# Designing a minibinder against acetyl-CoA carboxylase

The target is acetyl-CoA carboxylase from Lacticaseibacillus, possibly a single domain of it.

Target sequence: MDKIELSKYSQVIYARAQELFTKHRNTRYWLTVVNERYDQQFNFFFNIVPRGQRHKSIPLHTLERYSLPLLERTVAELRSVLPVTYEFVGFTGMTWPESGRVIQYRREFDE

Starting binder sequence: MLTPAELKRALEDLVRYIAEKIEGRSGDRESLETLLILARGLFVKAIQRGALTDREQDDIQRRIDEILDAIR

In silico complex, binder last:
Amino acid sequence: MDKIELSKYSQVIYARAQELFTKHRNTRYWLTVVNERYDQQFNFFFNIVPRGQRHKSIPLHTLERYSLPLLERTVAELRSVLPVTYEFVGFTGMTWPESGRVIQYRREFDE
Amino acid sequence: MLTPAELKRALEDLVRYIAEKIEGRSGDRESLETLLILARGLFVKAIQRGALTDREQDDIQRRIDEILDAIR
């Protein structure tokens, strides 16, 4: 059946993440979206944590079009092709405009 | 608008500042989280503008990753 067509934004992010997502055993992979409100951009990082090794948070891309509806669509597209956990940093108190769901905030500090 | 050299210096200074505060267990937690968001954004921008050699990029990546490990 027809595959989902990725926007140009999702294609760039997916291509870079796919190079890093080698699916090694005993390795955790997840994607972080950071809301950088001072420069009004969304930054994407791919995280890799092999068992017993240091966390790596590798930059993927910047979405400089600062639109939450666009981000929601981009994330939805990415979820369809990149089945990892998605973490959202800097979105405290915000909701997705289309789904209406609260954007889950994950704290990077332990407390 | 920062030049590439200014961008690199700002990034290096900010990363060092965050690392020093975490190592010394000082500074307001919410302020450090905000600064880390800014530092990661500067890093992305510096890469995009070609402000870093490959070696500099690897060094900054390692420092940021160390900060992220320390706050887990």
């Amino acid at each position: 059946m027809d595959k989902i067509e990725l926007s140009k934004y999702s294609q760039v992010i997916y291509a870079r993440a796919q190079e890093l997502f080698t699916k090694h055993r005993n390795t955790r992979y997840w994607l972080t979206v950071v809301n950088e409100r001072y420069d009004q951009q969304f930054n994407f990082f791919f995280n890799i944590v092999p068992r017993g090794q240091r966390h790596k948070s590798i930059p993927l891309h910047t979405l400089e079009r600062y639109s939450l509806p666009l981000l929601e669509r981009t994330v939805a597209e990415l979820r369809s092709v990149l089945p990892v956990t998605y973490e959202f940093v800097g979105f405290t108190g915000m909701t997705w405009p289309e789904s209406g769901r609260v954007i889950q905030y994950r704290r990077e500090f332990d407390e | 608008m920062l030049t590439p050299a200014e961008l690199k210096r700002a990034l290096e200074d900010l990363v060092r500042y965050i690392a020093e505060k975490i190592e010394g267990r000082s500074g307001d937690r919410e302020s450090l989280e905000t600064l880390l968001i800014l530092a990661r954004g500067l890093f992305v921008k510096a890469i995009q503008r070609g402000a870093l050699t490959d070696r500099e990029q690897d060094d900054i990546q390692r420092r940021i990753d160390e900060i992220l490990d320390a706050i887990r």

All structures, and the effects of every edit, are inferred from computational predictions and are not measurements.

## The strand at target Ser57 and the patch around target Tyr38

The first candidate carries Val44→Thr and Asp65→Glu. In the binder's second helix, Val44 rests against target Phe45 and Pro59. In the third, Asp65 lies along target Arg54, His55 and Lys56 and hydrogen-bonds to the Ser57 backbone. The pair is predicted to be strongly deleterious, so the starting sequence remains the working design. No reliable binding arrangement emerges. A hydroxyl may suit the nonpolar contact poorly, or the longer acid may overshoot its backbone partner.

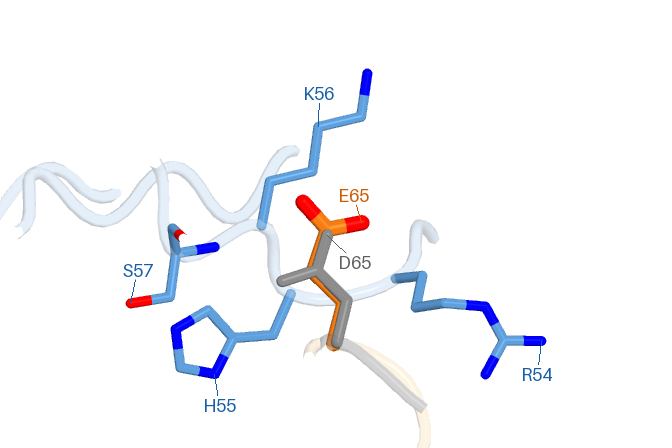
Asp65→Glu laid onto the earlier pose, with the old side chain gray, the new one orange, and target Arg54, His55, Lys56 and Ser57 blue. Each close-up shows one of several predicted models, with close polar atoms joined by dashes; only those that persist from model to model count as bonds in the text.

Next come Leu38→Arg and Arg62→Tyr. Binder Leu38 touches target Tyr38, while Arg62 has no steady partner. This candidate is predicted to bind far better and becomes the working design. Arg38 keeps the tyrosine contact and adds salt bridges to target Glu36 and Asp39, while Tyr62 leans on target Arg54 and hydrogen-bonds to it. Both edits plausibly improve the charge match, placing a positive group beside two acids and removing one near an arginine, but their shares cannot be separated.

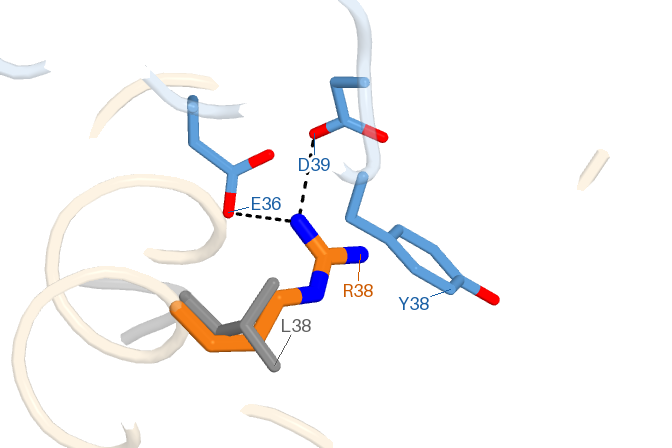
Leu38→Arg beside target Glu36, Tyr38 and Asp39.

Phe43→Leu and Lys45→Leu replace a ring that touches target Pro59 and a lysine paired with target Asp39. Predicted binding is much worse. Leu43 still reaches the proline, but Leu45 only grazes target Gln41 and Thr62, and binder Arg38 loses its bridge to target Glu36. Weaker pairing with the acidic patch is a likely cost.

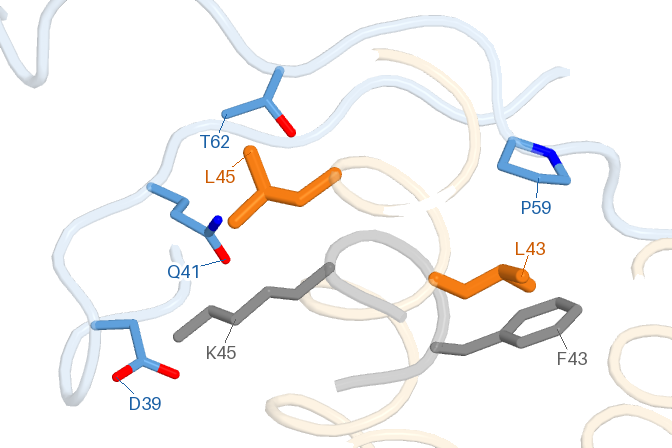
Lys45→Leu and Phe43→Leu with target Asp39, Gln41, Pro59 and Thr62.

Arg38→Phe and Tyr62→Arg alter the residues that bridge to target Glu36 and Asp39 and contact target Arg54, respectively. Together they are predicted to be highly deleterious. Phe38 sits against target Glu36 and Tyr38 but cannot form salt bridges, and Arg62 again finds no lasting partner. Covering the acidic patch appears to be no substitute for matching its charge, though either edit could contribute.

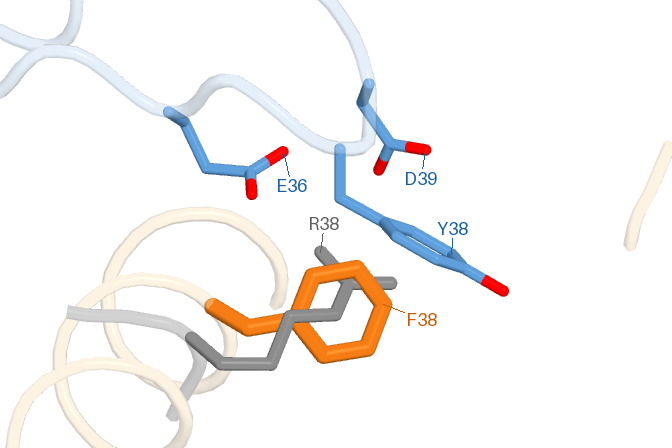
Arg38→Phe near target Glu36, Tyr38 and Asp39.

Gln48→Met and Gln61→Glu change two hydrogen-bonding residues: Gln48 bonds to target Thr62, and Gln61 to the target's Ser57 backbone. The candidate is predicted to bind far worse. Met48 lies against target His61 and Thr62, while Glu61 only skims target Lys56, Ser57 and Ile58. Both hydrogen bonds are gone, perhaps because neither replacement has glutamine's ability to donate one.

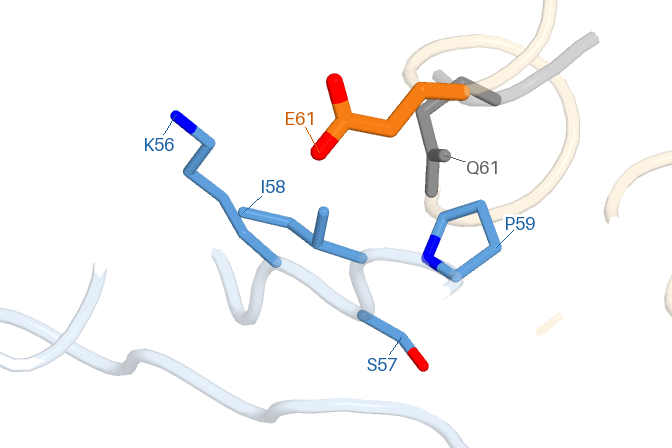
Gln61→Glu alongside target Lys56, Ser57, Ile58 and Pro59.

## The sheet around target Phe45 and its edges

Arg38→Ile comes with Arg40→Tyr. Binder Arg38 serves the acidic patch, and Arg40 lies on target Phe45 while hydrogen-bonding to target Ser57. The predicted effect is strongly deleterious. The binder shifts, leaving Ile38 against target Tyr38 and Tyr40 against target Val34 and Phe45. These nonpolar contacts apparently do not repay the loss of the arginines' polar ones.

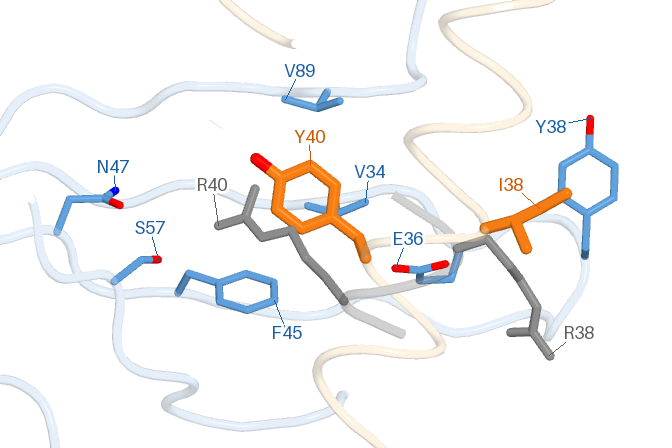
Arg40→Tyr and Arg38→Ile among target Val34, Glu36, Tyr38, Phe45 and Ser57.

Arg38→Glu reverses the charge facing target Glu36 and Asp39, and Val44→Tyr enlarges the side chain on target Phe45. This candidate is predicted to bind much worse, and the complex has no dependable pose. Repulsion between acids and crowding by the ring are both reasonable suspects.

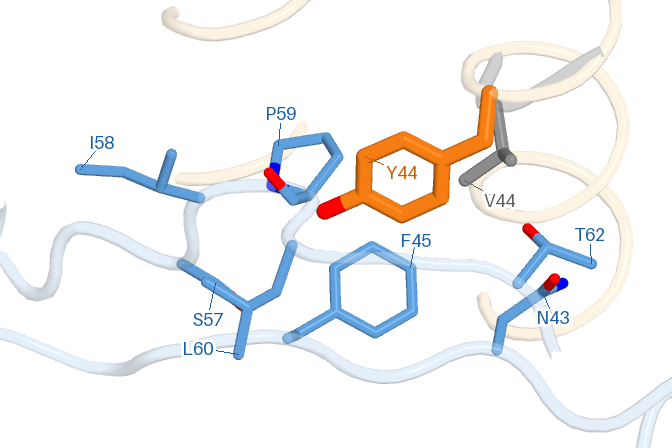
Val44→Tyr laid onto the earlier pose, near target Asn43, Phe45, Pro59 and Thr62.

In the third helix, Gln61→Val changes a partner of the target's Ser57 backbone. Asp69→Glu lengthens an acid that touches target Arg54 and His55 and bonds to the latter's backbone. The pair is predicted to be deleterious. Val61 meets target Ile58, and Glu69 has no steady contact. Losing two backbone hydrogen bonds probably loosens the hold on this edge, and two salt bridges to the acidic patch also disappear.

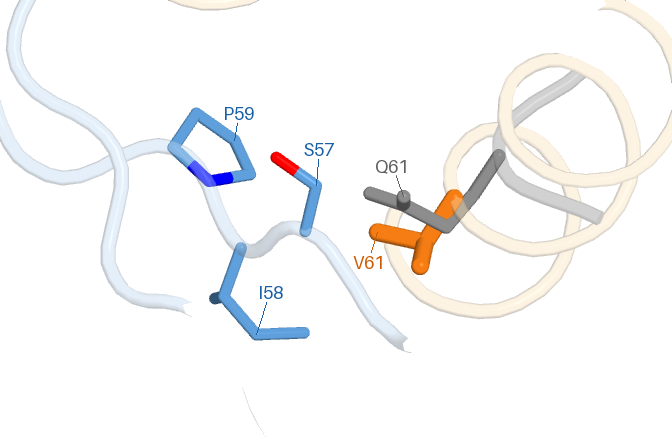
Gln61→Val beside target Ser57, Ile58 and Pro59.

Arg40→Leu and Asp65→Ile put hydrocarbon in place of two side chains that hydrogen-bond to target Ser57. Binding is predicted to be far worse. In a shifted pose, Leu40 touches target Val34 and Phe45, and Ile65 touches target His55. The original polar groups may help fix the binder's position along the strand.

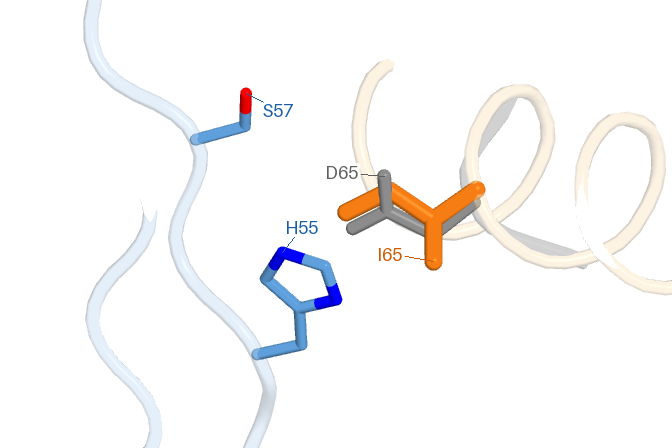
Asp65→Ile with target His55 and Ser57, the old binder laid onto the new pose.

Ile37→Gly and Arg40→Ala trim the second helix, where Ile37 covers target Val34, Glu36 and Val89, and Arg40 reaches target Phe45 and Ser57. The edits are predicted to be severely deleterious. The binder cannot be placed with confidence, plausibly because much of its contact surface is gone. Glycine also tends to destabilize helices.

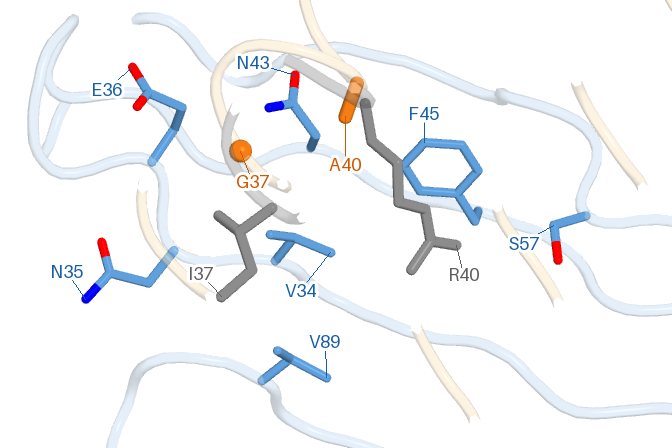
Ile37→Gly and Arg40→Ala with target Val34, Glu36, Phe45, Ser57 and Val89.

Arg40→Leu is then paired with Gln48→Tyr, replacing the arginine on target Phe45 and Ser57 and the glutamine bonded to target Thr62. The candidate is predicted to bind worse. Leu40 settles on target Val34 and Tyr48 on target Pro59 as the binder moves. Every candidate lacking Arg40 has shifted or lost its pose, which suggests a positioning role, although each carries a second edit.

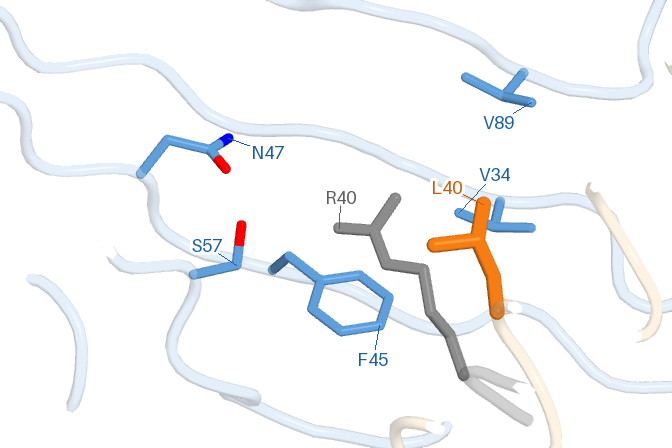
Arg40→Leu among target Val34, Phe45, Asn47, Ser57 and Val89.

## The loop at target Arg54 and the rim at target Thr62

Lys45→Phe, Tyr62→His and Leu68→Phe arrive together. Binder Lys45 pairs with target Asp39, Tyr62 contacts target Arg54, and Leu68 brushes target His55 and Ser57. The combination is predicted to be strongly deleterious and yields no trustworthy pose. Phenylalanine cannot keep the salt bridge, but the cause cannot be assigned to one edit.

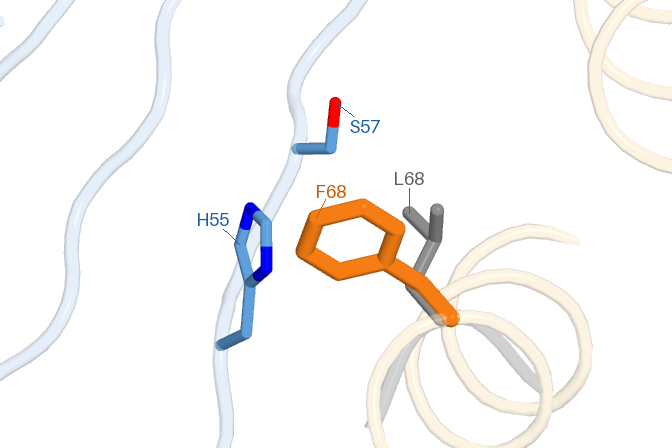
Leu68→Phe laid onto the earlier pose, beside target His55 and Ser57.

Ser31→Glu changes a binder residue with no steady target contact, and Glu66→Asp shortens one that only just reaches target Arg54. The pair is predicted to be beneficial, and both edits enter the working design. Glu31 has no regular partner either, but Asp66 forms a salt bridge with the arginine, which also gains a backbone hydrogen bond from binder Tyr62. The shorter acid may hold its charge in a better place.

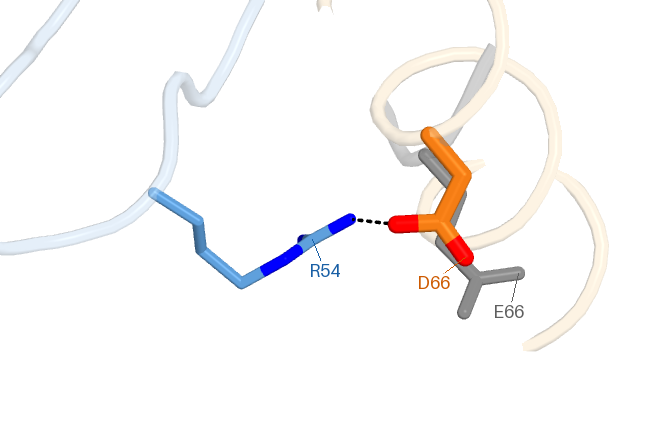
Glu66→Asp next to target Arg54.

Gln48→Asn and Tyr62→Thr shrink the residues touching target Thr62 and Arg54, respectively. Predicted binding is worse. Each new side chain makes only glancing contact with the old partner, suggesting that a polar group needs enough reach to be useful at these positions.

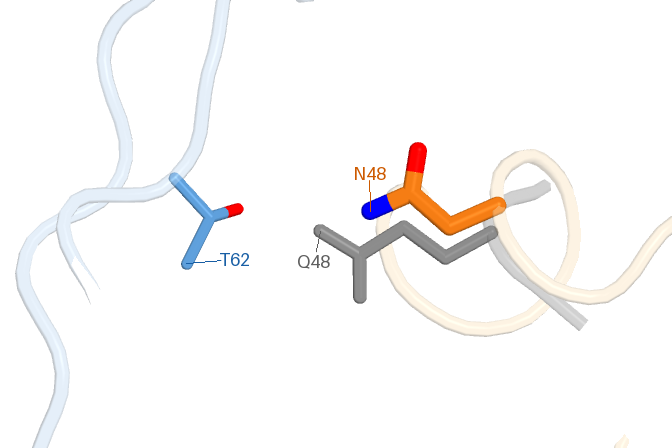
Gln48→Asn facing target Thr62.

Leu35→Met and Leu68→Ile are conservative edits. Binder Leu35 has no consistent target contact, and Leu68 lightly touches target His55 and Ser57. This candidate is predicted to bind better and becomes the working design. The contacts are essentially unchanged and do not explain the gain.

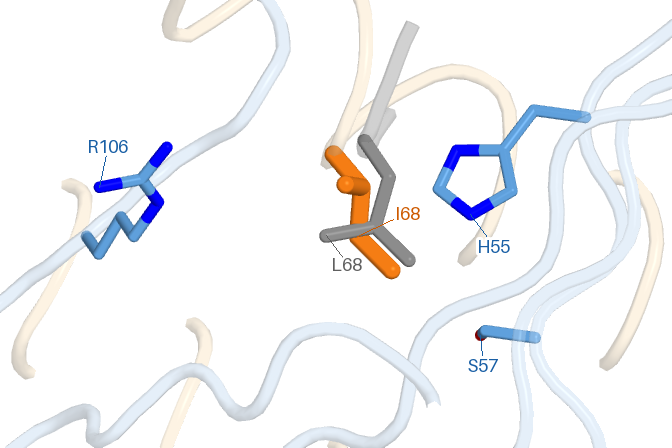
Leu68→Ile near target His55, Ser57 and Arg106.

## Across the sheet, from target Val89 to Glu64

Val44→Gln replaces the small side chain on target Phe45, and Arg72→Met changes the binder's last residue, which grazes target Arg107. The outcome is predicted to be strongly deleterious. Yet Gln44 touches target Pro59 and His61 and hydrogen-bonds to target Thr62 and the His61 backbone, while Met72 reaches target Val89. Added contacts need not help. The Thr, Tyr and Gln candidates all fit a preference for a small nonpolar residue at binder position 44, though none isolates it.

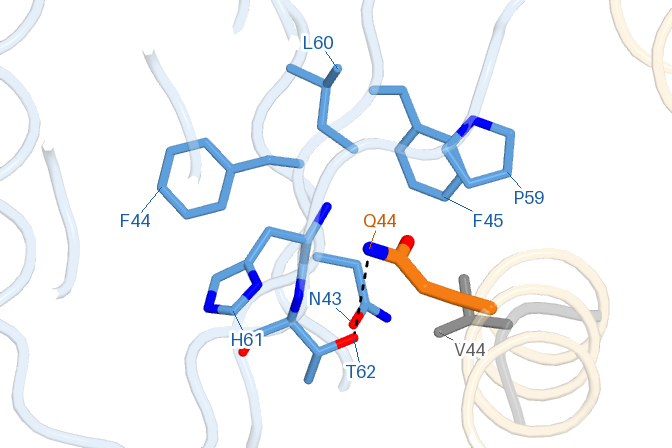
Val44→Gln among target Phe45, Pro59, His61 and Thr62.

Ile37→His and Lys45→Arg alter the residue covering target Val34, Glu36 and Val89 and the lysine bridging to target Asp39. The pair is predicted to be about neutral and is not carried forward. His37 keeps both valine contacts and adds target Phe109. Arg45 retains the salt bridge and hydrogen-bonds to target Gln41. These gains may offset losses elsewhere, including the bridge from binder Arg38 to target Glu36.

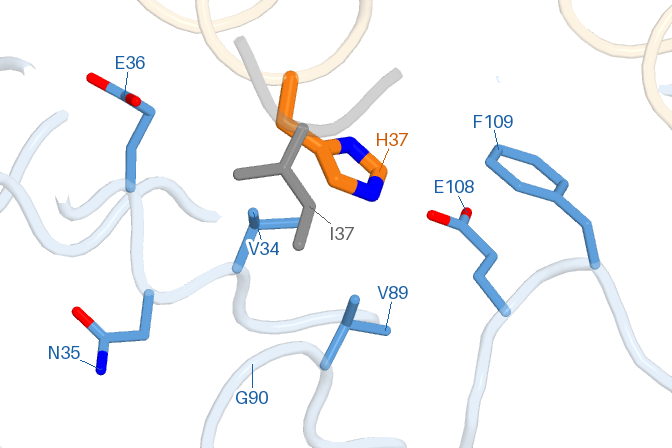
Ile37→His with target Val34, Glu36, Val89 and Phe109.

Another candidate combines Gln48→Lys, Gln61→Asn and Ile71→Leu. The glutamines bond to target Thr62 and the target's Ser57 backbone, while Ile71 has no steady partner. The set is predicted to be beneficial, and all three edits join the working design. Lys48 forms a salt bridge with target Glu64, Asn61 preserves the backbone bond, and Leu71 makes no lasting contact. The new charge pair is a plausible source of the gain. Binder Arg40 loses its hydrogen bond to target Ser57, so that bond seems dispensable.

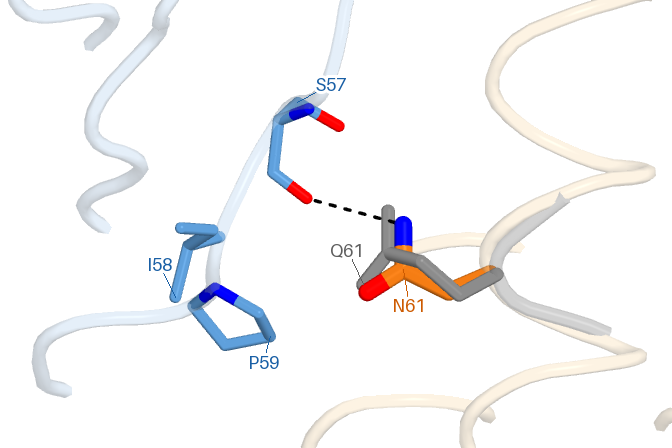
Gln61→Asn alongside target Ser57, Ile58 and Pro59.

Glu33→Tyr and Ile37→Phe place rings on neighboring helical turns. Binder Glu33 has no stable contact, while Ile37 sits on target Val34, Glu36 and Val89. The candidate is predicted to bind far worse, with no reliable pose. The rings may crowd the sheet, although the earlier tolerance of His37 suggests that a ring as such is not the problem.

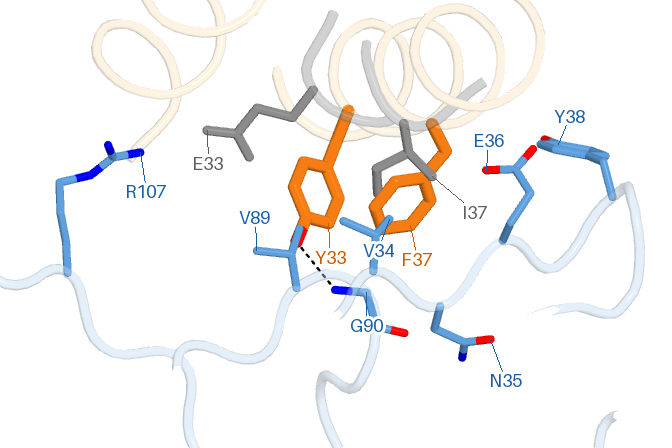
Ile37→Phe and Glu33→Tyr near target Val34, Glu36, Tyr38, Val89 and Arg107.

## The interface as a whole

The best design carries Ser31→Glu, Leu35→Met, Leu38→Arg, Gln48→Lys, Gln61→Asn, Arg62→Tyr, Glu66→Asp, Leu68→Ile and Ile71→Leu. It is predicted to bind far better than the start, with a confidently modelled interface.

Final binder sequence: MLTPAELKRALEDLVRYIAEKIEGRSGDREELETMLIRARGLFVKAIKRGALTDREQDDINYRIDDIIDALR

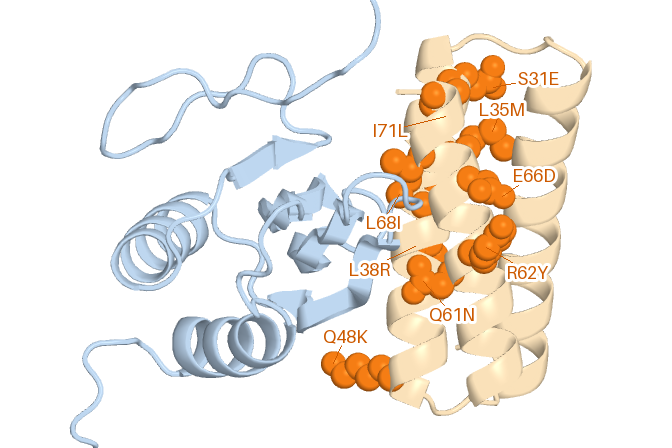
The final complex, with the target pale blue, the binder pale orange, and side chains that differ from the start as orange spheres.

On the binder's second helix, the predictions favor nonpolar contacts flanked by positive charges. Ile37 covers target Val34 and Val89, Arg40 and the compact Val44 lie on target Phe45, and Phe43 meets target Pro59. Arg38 and a basic residue at position 45 complement the acidic patch at target Glu36 and Asp39, while Lys48 reaches target Glu64.

On the third helix, they favor polar groups of suitable length. An amide at position 61 and Asp65 bond to the target's Ser57 backbone, Asp69 bonds to target His55, and Tyr62 and Asp66 engage target Arg54.

Because the edits come in groups, these preferences are inferences. The predictions weigh against removing the positive charges at binder positions 38, 40 and 45, placing polar or bulky residues at 44, using glycine or phenylalanine at 37, giving up the amide at 61 or the tyrosine at 62, and lengthening the aspartates at 65 and 69.